Designing a minibinder against a bacterial corrinoid adenosyltransferase

The target, corrinoid adenosyltransferase: MKIYTKTGDAGTTSLIGGKRVPKYHIRLDAYGTVDELNSYIGLIREQIKDTNTNKLLLKIQNNLFTVGSFLAMDNEKDYEKFKIQKLQQSEINILEQEIDRMDAELPALQNFILPGGNTVASFCHIARSVCRRAERKANLLSAESTVDEILLKYLNRLSDYLFVLSRILIKNLKGDEIYWSTKL

The starting binder, 64 residues long: DELVELLREARRATDQEDMLRKAREIKKRYSSLSNKELRKAYFESKDKYPNESPHSDFVLVLIS

Modelled complex:
Amino acid sequence: MKIYTKTGDAGTTSLIGGKRVPKYHIRLDAYGTVDELNSYIGLIREQIKDTNTNKLLLKIQNNLFTVGSFLAMDNEKDYEKFKIQKLQQSEINILEQEIDRMDAELPALQNFILPGGNTVASFCHIARSVCRRAERKANLLSAESTVDEILLKYLNRLSDYLFVLSRILIKNLKGDEIYWSTKL
Amino acid sequence: DELVELLREARRATDQEDMLRKAREIKKRYSSLSNKELRKAYFESKDKYPNESPHSDFVLVLIS
Repeated sequence: MKIYTKTGDAGTTSLIGGKRVPKYHIRLDAYGTVDELNSYIGLIREQIKDTNTNKLLLKIQNNLFTVGSFLAMDNEKDYEKFKIQKLQQSEINILEQEIDRMDAELPALQNFILPGGNTVASFCHIARSVCRRAERKANLLSAESTVDEILLKYLNRLSDYLFVLSRILIKNLKGDEIYWSTKL
Repeated sequence: DELVELLREARRATDQEDMLRKAREIKKRYSSLSNKELRKAYFESKDKYPNESPHSDFVLVLIS
């Protein structure tokens, strides 16, 4: 089965099966996936000894709680009622700055790699995959409800951060990245 | 912007060989850009074109 996403299909039902789901299911699914992601970030954070990385992961958890809260709310009525502070572009910039810092210590990959290398890096790859799923669920919701673009960009950038973090963790343990082979 | 569009096409590749070829060509064409500048263009491309393909986030680590 060939799976792809076409430009212009955003805002409609899932490509698989073709049936529309109720909007509240879409909203709960988006929020629930962000909550799952946040739990994996917490699992990773408990294993990180570097003070600066640990502090950033905690900030990410606070931001993901904010993201989940906005995804769980009805539009304008709920936003004003609860007075929850919106996520700012500066939080995305922080992720980009840390990606830049870590990438300066890493060589470019020559091929695709298999997730793994050590336990914490493996959890980063799990979190990366969940983060990409959370972004897809939030984008699905955005087709039928107002979703602040900053929330989508944050999830988009966070998955990149988790990828690079996994690589730095393997490097710090002096491990090797294992290339994916398409040859028999 | 030509770079942003090339990065989009690399991110849309569904085959490893095609994605690697496109990423390597981008690095070659834009060898005067720092890795930070290439990453900034990648983020711009991803924000402008949030399409996904299998392994699309590998482009980030292949151009770095």

The site spans target helices and loops. Its helical part has an acidic patch (Glu96, Asp100, Asp103) and a mixed surface where Asp160 and Phe163 lie among Arg128, Arg132 and Arg157. The loops supply Leu109 to Ile113, along with Trp180. The binder's helix 2 meets the loops, helix 3 lies along the helices, and helix 4 touches both. In what follows, residues numbered up to 64 are the binder's, and all higher numbers are the target's.

Every structure here, and every gain, loss or tie, is a computational estimate rather than a measurement. Each mutant is built on and compared with the parent sequence, meaning the best design so far.

1. As a result of M19I in helix 2 and K36Y in helix 3, predicted affinity falls. Ile19 rests against the target's Phe112 as methionine did, Tyr36 replaces lysine against Asp100, and the binder's Glu52 gains a salt bridge to Arg132. Removing a positive charge beside an aspartate may be the cost, but the mutations are not separated. Neither is kept.

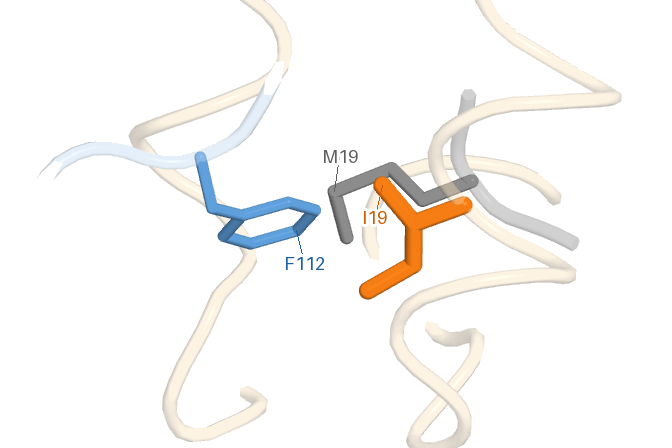
M19I beside Phe112, with the old side chain in gray, the new one in orange and target residues in blue. Only one of the repeated predictions is pictured each time, with dashes for its possible hydrogen bonds; the description keeps to bonds found in a majority of the models.

2. Judged against the parent sequence, the F43R and H55Y mutant has a modelled hold that is neither firmer nor looser. In helix 3, Phe43 lay against the target's Glu96, Ile99, Arg157 and Asp160. Arg43 forms a salt bridge with Asp100 and hydrogen-bonds to the Glu96 backbone, but leaves Ile99 and Asp160 and brings its charge near Arg157. These effects may cancel. Loop residue 55 touches Phe112 either way. The parent stays.

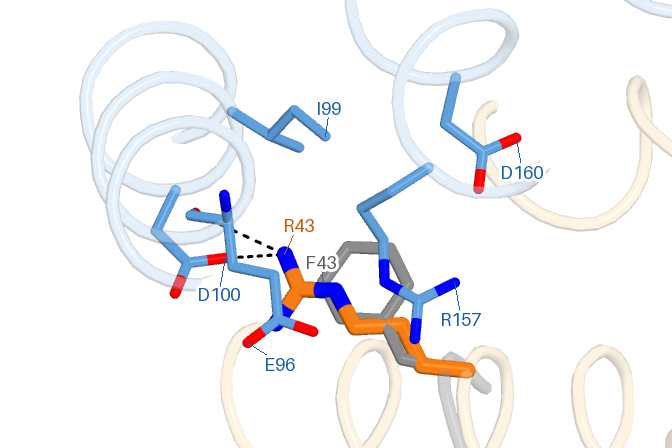
F43R among Glu96, Ile99, Asp100, Arg157 and Asp160.

3. If L20Y is made in helix 2, binding is predicted to be poorer. Leucine sat against the target's Asn111, whereas tyrosine shifts to Gln110 and hydrogen-bonds to its backbone. The ring probably fits this loop less well than a compact aliphatic side chain, despite the new bond. Leu20 is retained.

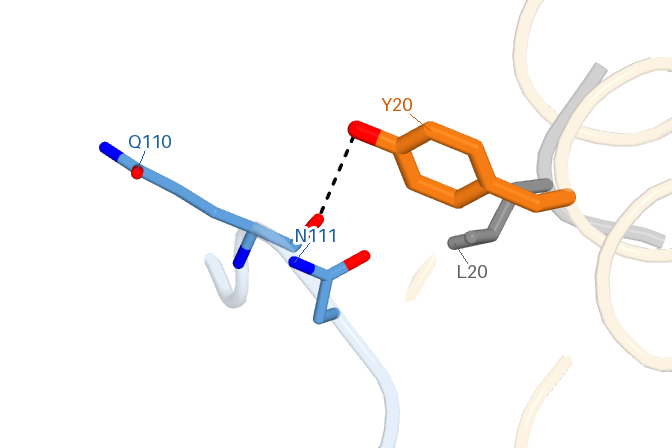
L20Y next to Gln110 and Asn111.

4. With N35H in helix 3 and L60D in helix 4, computed affinity is lost. His35 hydrogen-bonds to the target's Asp103, which asparagine only grazed. Asp60 gains a salt bridge to Arg128, but puts a negative charge beside Asp160, where leucine had packed. The binder's Tyr42 also loses its hydrogen bond to Asp160. Repulsion is a plausible cause, and both mutations are dropped.

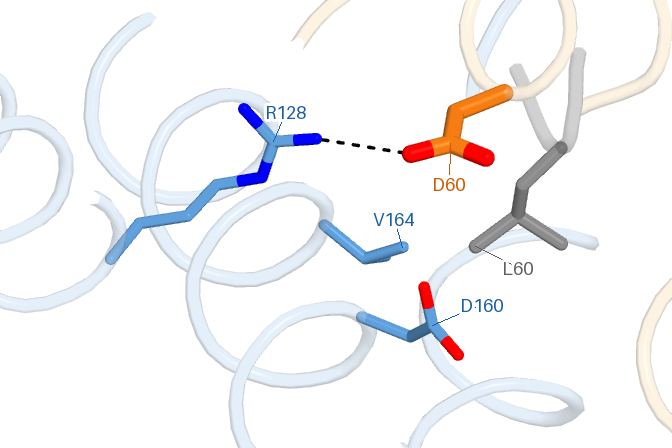
L60D with Arg128, Asp160 and Val164.

5. Compared with the parent sequence, the Q16P mutant is predicted to hold the target more firmly. Pro16, in helix 2, keeps glutamine's contacts with the target's Phe112 and Trp180 but gives up a hydrogen bond to the Phe112 backbone. The contacts alone do not explain the gain, though a rigid, nonpolar ring may suit these aromatic neighbours. This mutant becomes the parent.

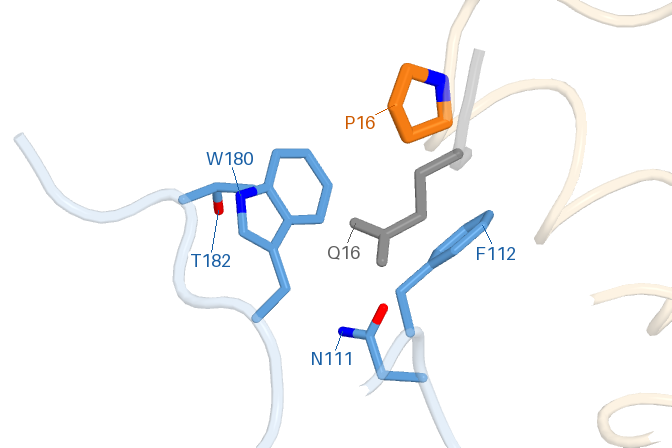
Q16P near Asn111, Phe112, Trp180 and Thr182.

6. If R39L, F43M, L60D and S64N are made together, binding is expected to be far poorer. The mutant cannot be placed reliably, so only the old contacts are informative. Arg39 in helix 3 formed salt bridges with the target's Asp100 and Asp103, which leucine cannot do. Phe43 and Leu60 supplied packing, and the terminal Ser64 hydrogen-bonded to Asp103. No one mutation can be blamed, and none is kept.

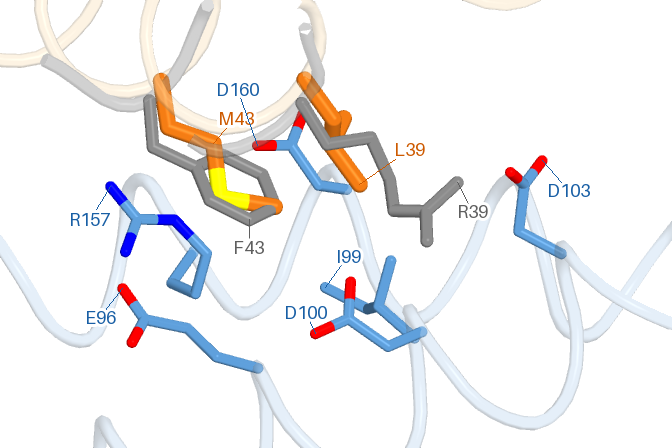
F43M and R39L with Glu96, Ile99, Asp100, Asp103, Arg157 and Asp160.

7. As a result of M19I and D57N, predicted affinity rises. In helix 4, Asp57 formed salt bridges with the target's Arg128 and Arg132. Asn57 instead hydrogen-bonds to Arg128, Ser159 and Asp160, while staying against Phe163. A neutral amide can both donate and accept hydrogen bonds, which may suit a surface carrying both charges. Ile19 again touches Phe112, and Glu52 again pairs with Arg132. Since M19I also appeared in mutant 1, D57N is a tempting explanation, but it is not isolated. Both are carried forward.

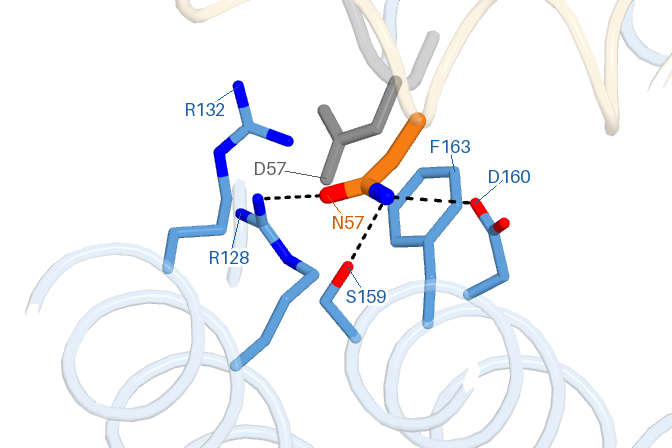
D57N among Arg128, Arg132, Ser159, Asp160 and Phe163.

8. Against the new parent, the K28E, R29K, H55G and N57Q mutant has a looser modelled hold. Positions 28 and 29 in helix 2 make no lasting target contact before or after. Gly55 nearly loses the contact histidine made with Phe112. The longer Gln57 keeps asparagine's partners and adds Arg132, but Tyr42 no longer packs against Asp160. Lost packing may outweigh the extra hydrogen bonding, and the parent stays.

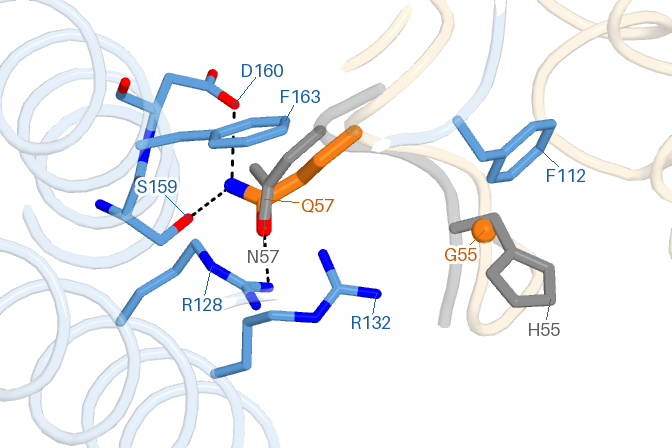
N57Q and H55G with Phe112, Arg128, Arg132, Ser159, Asp160 and Phe163.

9. If L60R alone is made, binding is predicted to be far poorer. Arg60 leaves leucine's place against the target's Asp160 and forms a salt bridge with Asp103. The binder's Tyr42 and Lys46 also stop packing against Asp160, and Glu52 loses its pairing with Arg132. Together with the aspartate mutants, this suggests that position 60 needs an uncharged side chain that fits snugly. Leucine remains.

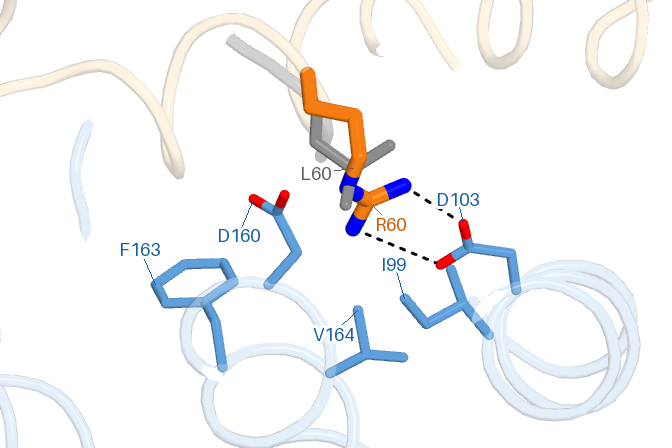
L60R with Ile99, Asp103, Asp160, Phe163 and Val164.

10. With H55Y and F58Q, computed affinity is neither gained nor lost. Tyr55 keeps histidine's contact with the target's Phe112. In helix 4, Phe58 lay against Phe112, Ile113 and Phe163. Gln58 still touches both aromatic rings and swaps the Ile113 packing for a hydrogen bond to its backbone, apparently an even trade. The parent is unchanged.

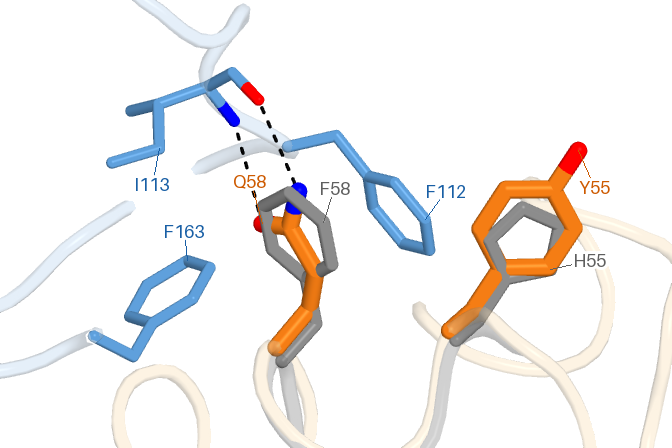
F58Q and H55Y beside Phe112, Ile113 and Phe163.

11. Judged against the parent sequence, the K46H and F58L mutant is predicted to hold far more loosely. No dependable binding position emerges. Lys46 in helix 3 had hydrogen-bonded to the target's Asn156 and formed a salt bridge with Asp160, a role that a shorter, mostly neutral histidine is unlikely to fill. Leu58 may contribute too, since it offers neither phenylalanine's ring nor glutamine's amide. Both are discarded.

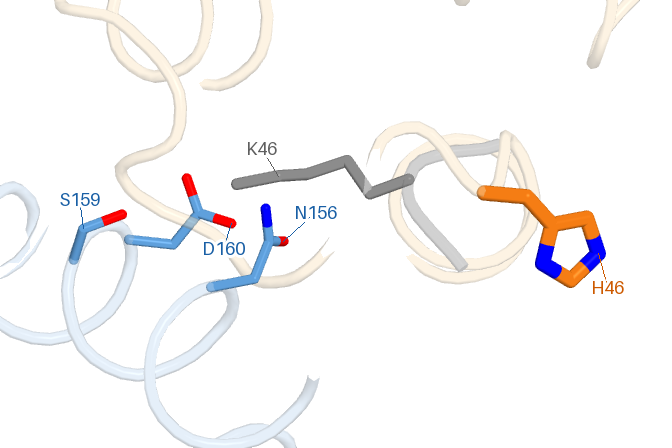
K46H, laid onto the earlier design's pose, with Asn156, Ser159 and Asp160.

12. If L20F and L62M are made, binding is expected to be poorer. Phe20 moves from the target's Asn111 and Phe112 to Gln110, much as tyrosine did, and the binder's Arg24 loses its hydrogen bond to the Gln110 backbone. In helix 4, Met62 keeps leucine's contact with Asn111 but exchanges Leu109 for Phe112. A ring at 20 again looks unsuitable, although Met62 may share the cost. Neither is kept.

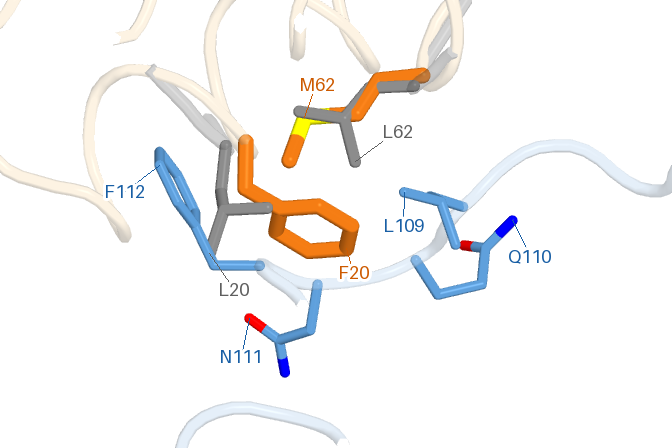
L62M and L20F along Leu109, Gln110, Asn111 and Phe112.

13. As a result of R39E, F43K, E52M and V61A, predicted affinity drops sharply. The modelled complex is too uncertain to read. Glu39 would put a negative charge where arginine paired with the target's Asp100 and Asp103. Met52 cannot keep the salt bridge to Arg132, Lys43 removes the ring against Ile99, and Ala61 shrinks a helix 4 side chain that touched Leu109, Phe163 and Arg167. Any of these could matter, and all are dropped.

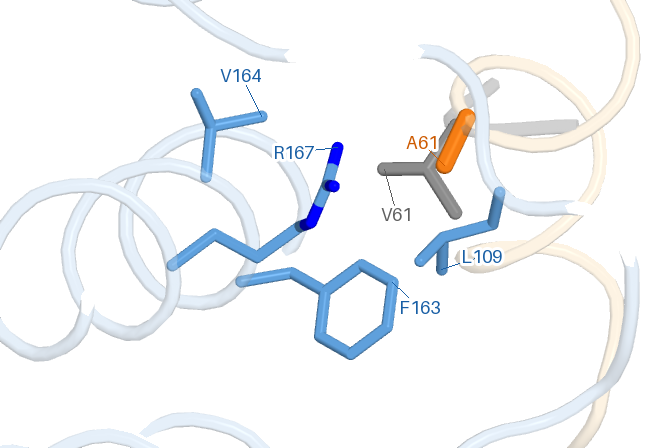
V61A, laid onto the earlier design's pose, with Leu109, Phe163, Val164 and Arg167.

14. Relative to the parent sequence, the N57Y and F58H mutant has a looser computed hold. Tyr57 keeps the hydrogen bond to the target's Arg128 but loses those to Ser159 and Asp160. His58 makes the same contacts that Gln58 did, so suspicion falls mainly on position 57. As with glutamine there, Tyr42 stops packing against Asp160, suggesting that larger side chains crowd this spot. The parent stays.

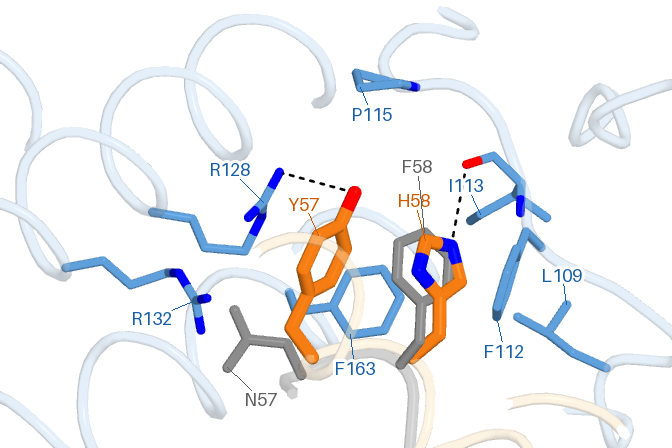
N57Y and F58H with Phe112, Ile113, Arg128, Arg132 and Phe163.

15. If F43L and K46R are made, binding is predicted to be far poorer. Leu43 still touches the target's Glu96 and Arg157 but no longer reaches Ile99. Arg46 keeps lysine's hydrogen bonds to Asn156 and salt bridge to Asp160, but stops packing against Asp160 and brings its charge close to Arg132. These modest changes do not fully explain so large a loss. Neither mutation is retained.

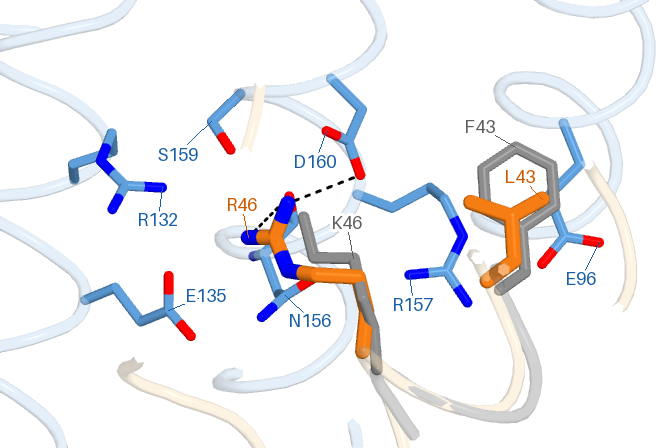
K46R and F43L with Glu96, Arg132, Asn156, Arg157 and Asp160.

16. With L20I, K40R, P54E and F58Q, predicted affinity is gained. Ile20 keeps leucine's contacts with the target's Asn111 and Phe112 and adds Trp180, while the binder's Glu17 now meets Trp180 and Thr182. In helix 3, Arg40 forms a salt bridge with Asp100, where lysine had no stable partner. Loop residue 54 only brushes Arg132 in either form, and Gln58 again bonds to the Ile113 backbone. The new contacts at 20 and 40 are plausible contributors, though neither is isolated. All four mutations enter the parent.

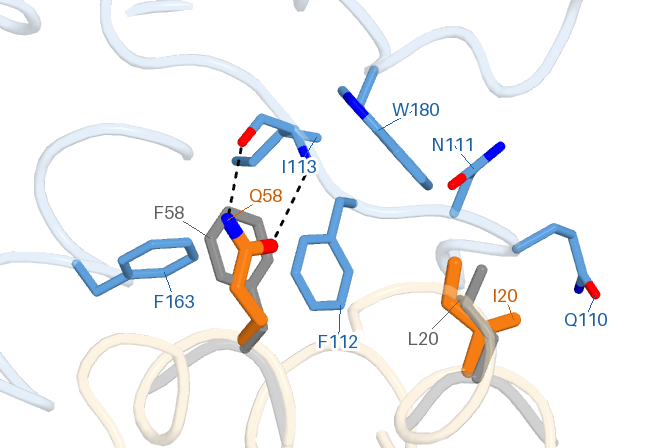
F58Q and L20I with Asn111, Phe112, Ile113, Phe163 and Trp180.

17. Judged against this parent, the E52P mutant has a looser modelled hold. Glu52, in the loop before helix 4, formed a salt bridge with the target's Arg132 and hydrogen-bonded to Asn156. Pro52 offers only a backbone hydrogen bond to Arg132, and the binder's Ser56 loses its bond to that arginine. These losses probably outweigh removing a negative charge near Glu135. Glu52 stays.

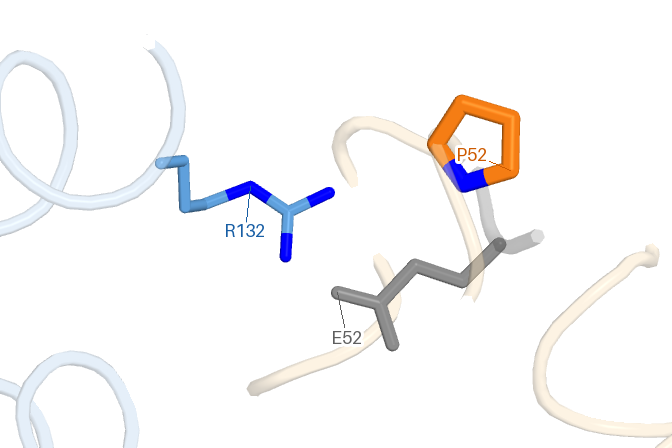
E52P beside Arg132, with the old binder laid onto the new pose.

The best design is mutant 16, carrying Q16P, M19I, L20I, K40R, P54E, D57N and F58Q. Its interface is modelled with confidence, and it is predicted to bind far better than the starting binder.

Its sequence: DELVELLREARRATDPEDIIRKAREIKKRYSSLSNKELRRAYFESKDKYPNESEHSNQVLVLIS

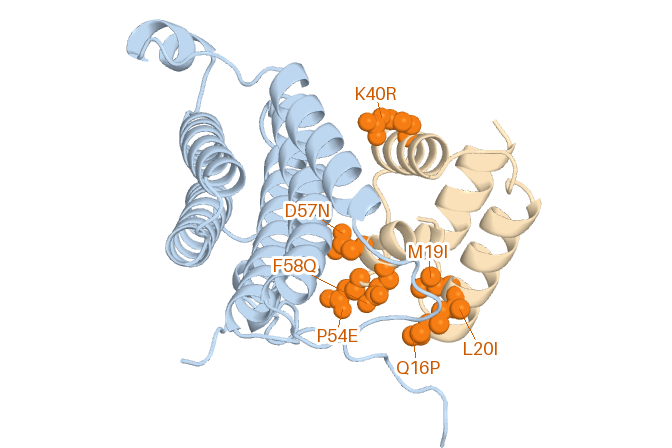
The whole final complex, with the target in pale blue, the binder in pale orange and side chains that differ from the start as orange spheres.

Against the target's Phe112 and Trp180, the predictions favor compact nonpolar side chains on binder helix 2, especially Pro16 and Ile20, with Ile19 alongside. At the acidic patch they favor positive charge, supplied by Arg39 and Arg40, with Phe43 reaching Ile99. Around Asp160 they favor a close fit from Tyr42, Lys46, a small neutral amide at 57 and leucine at 60. Glu52 supplies a negative partner for Arg132. Near Phe163 and Leu109, Val61 and Leu62 provide hydrophobic packing, while position 58 accepts phenylalanine or glutamine.

The predictions argue against aromatic rings at 20, either charge at 60 and proline at 52. Less certainly, because these mutations come in combinations, they disfavor enlarging residue 57 or replacing Arg39 or Lys46. On this target, a new salt bridge or hydrogen bond is not enough to improve predicted binding when it displaces good packing.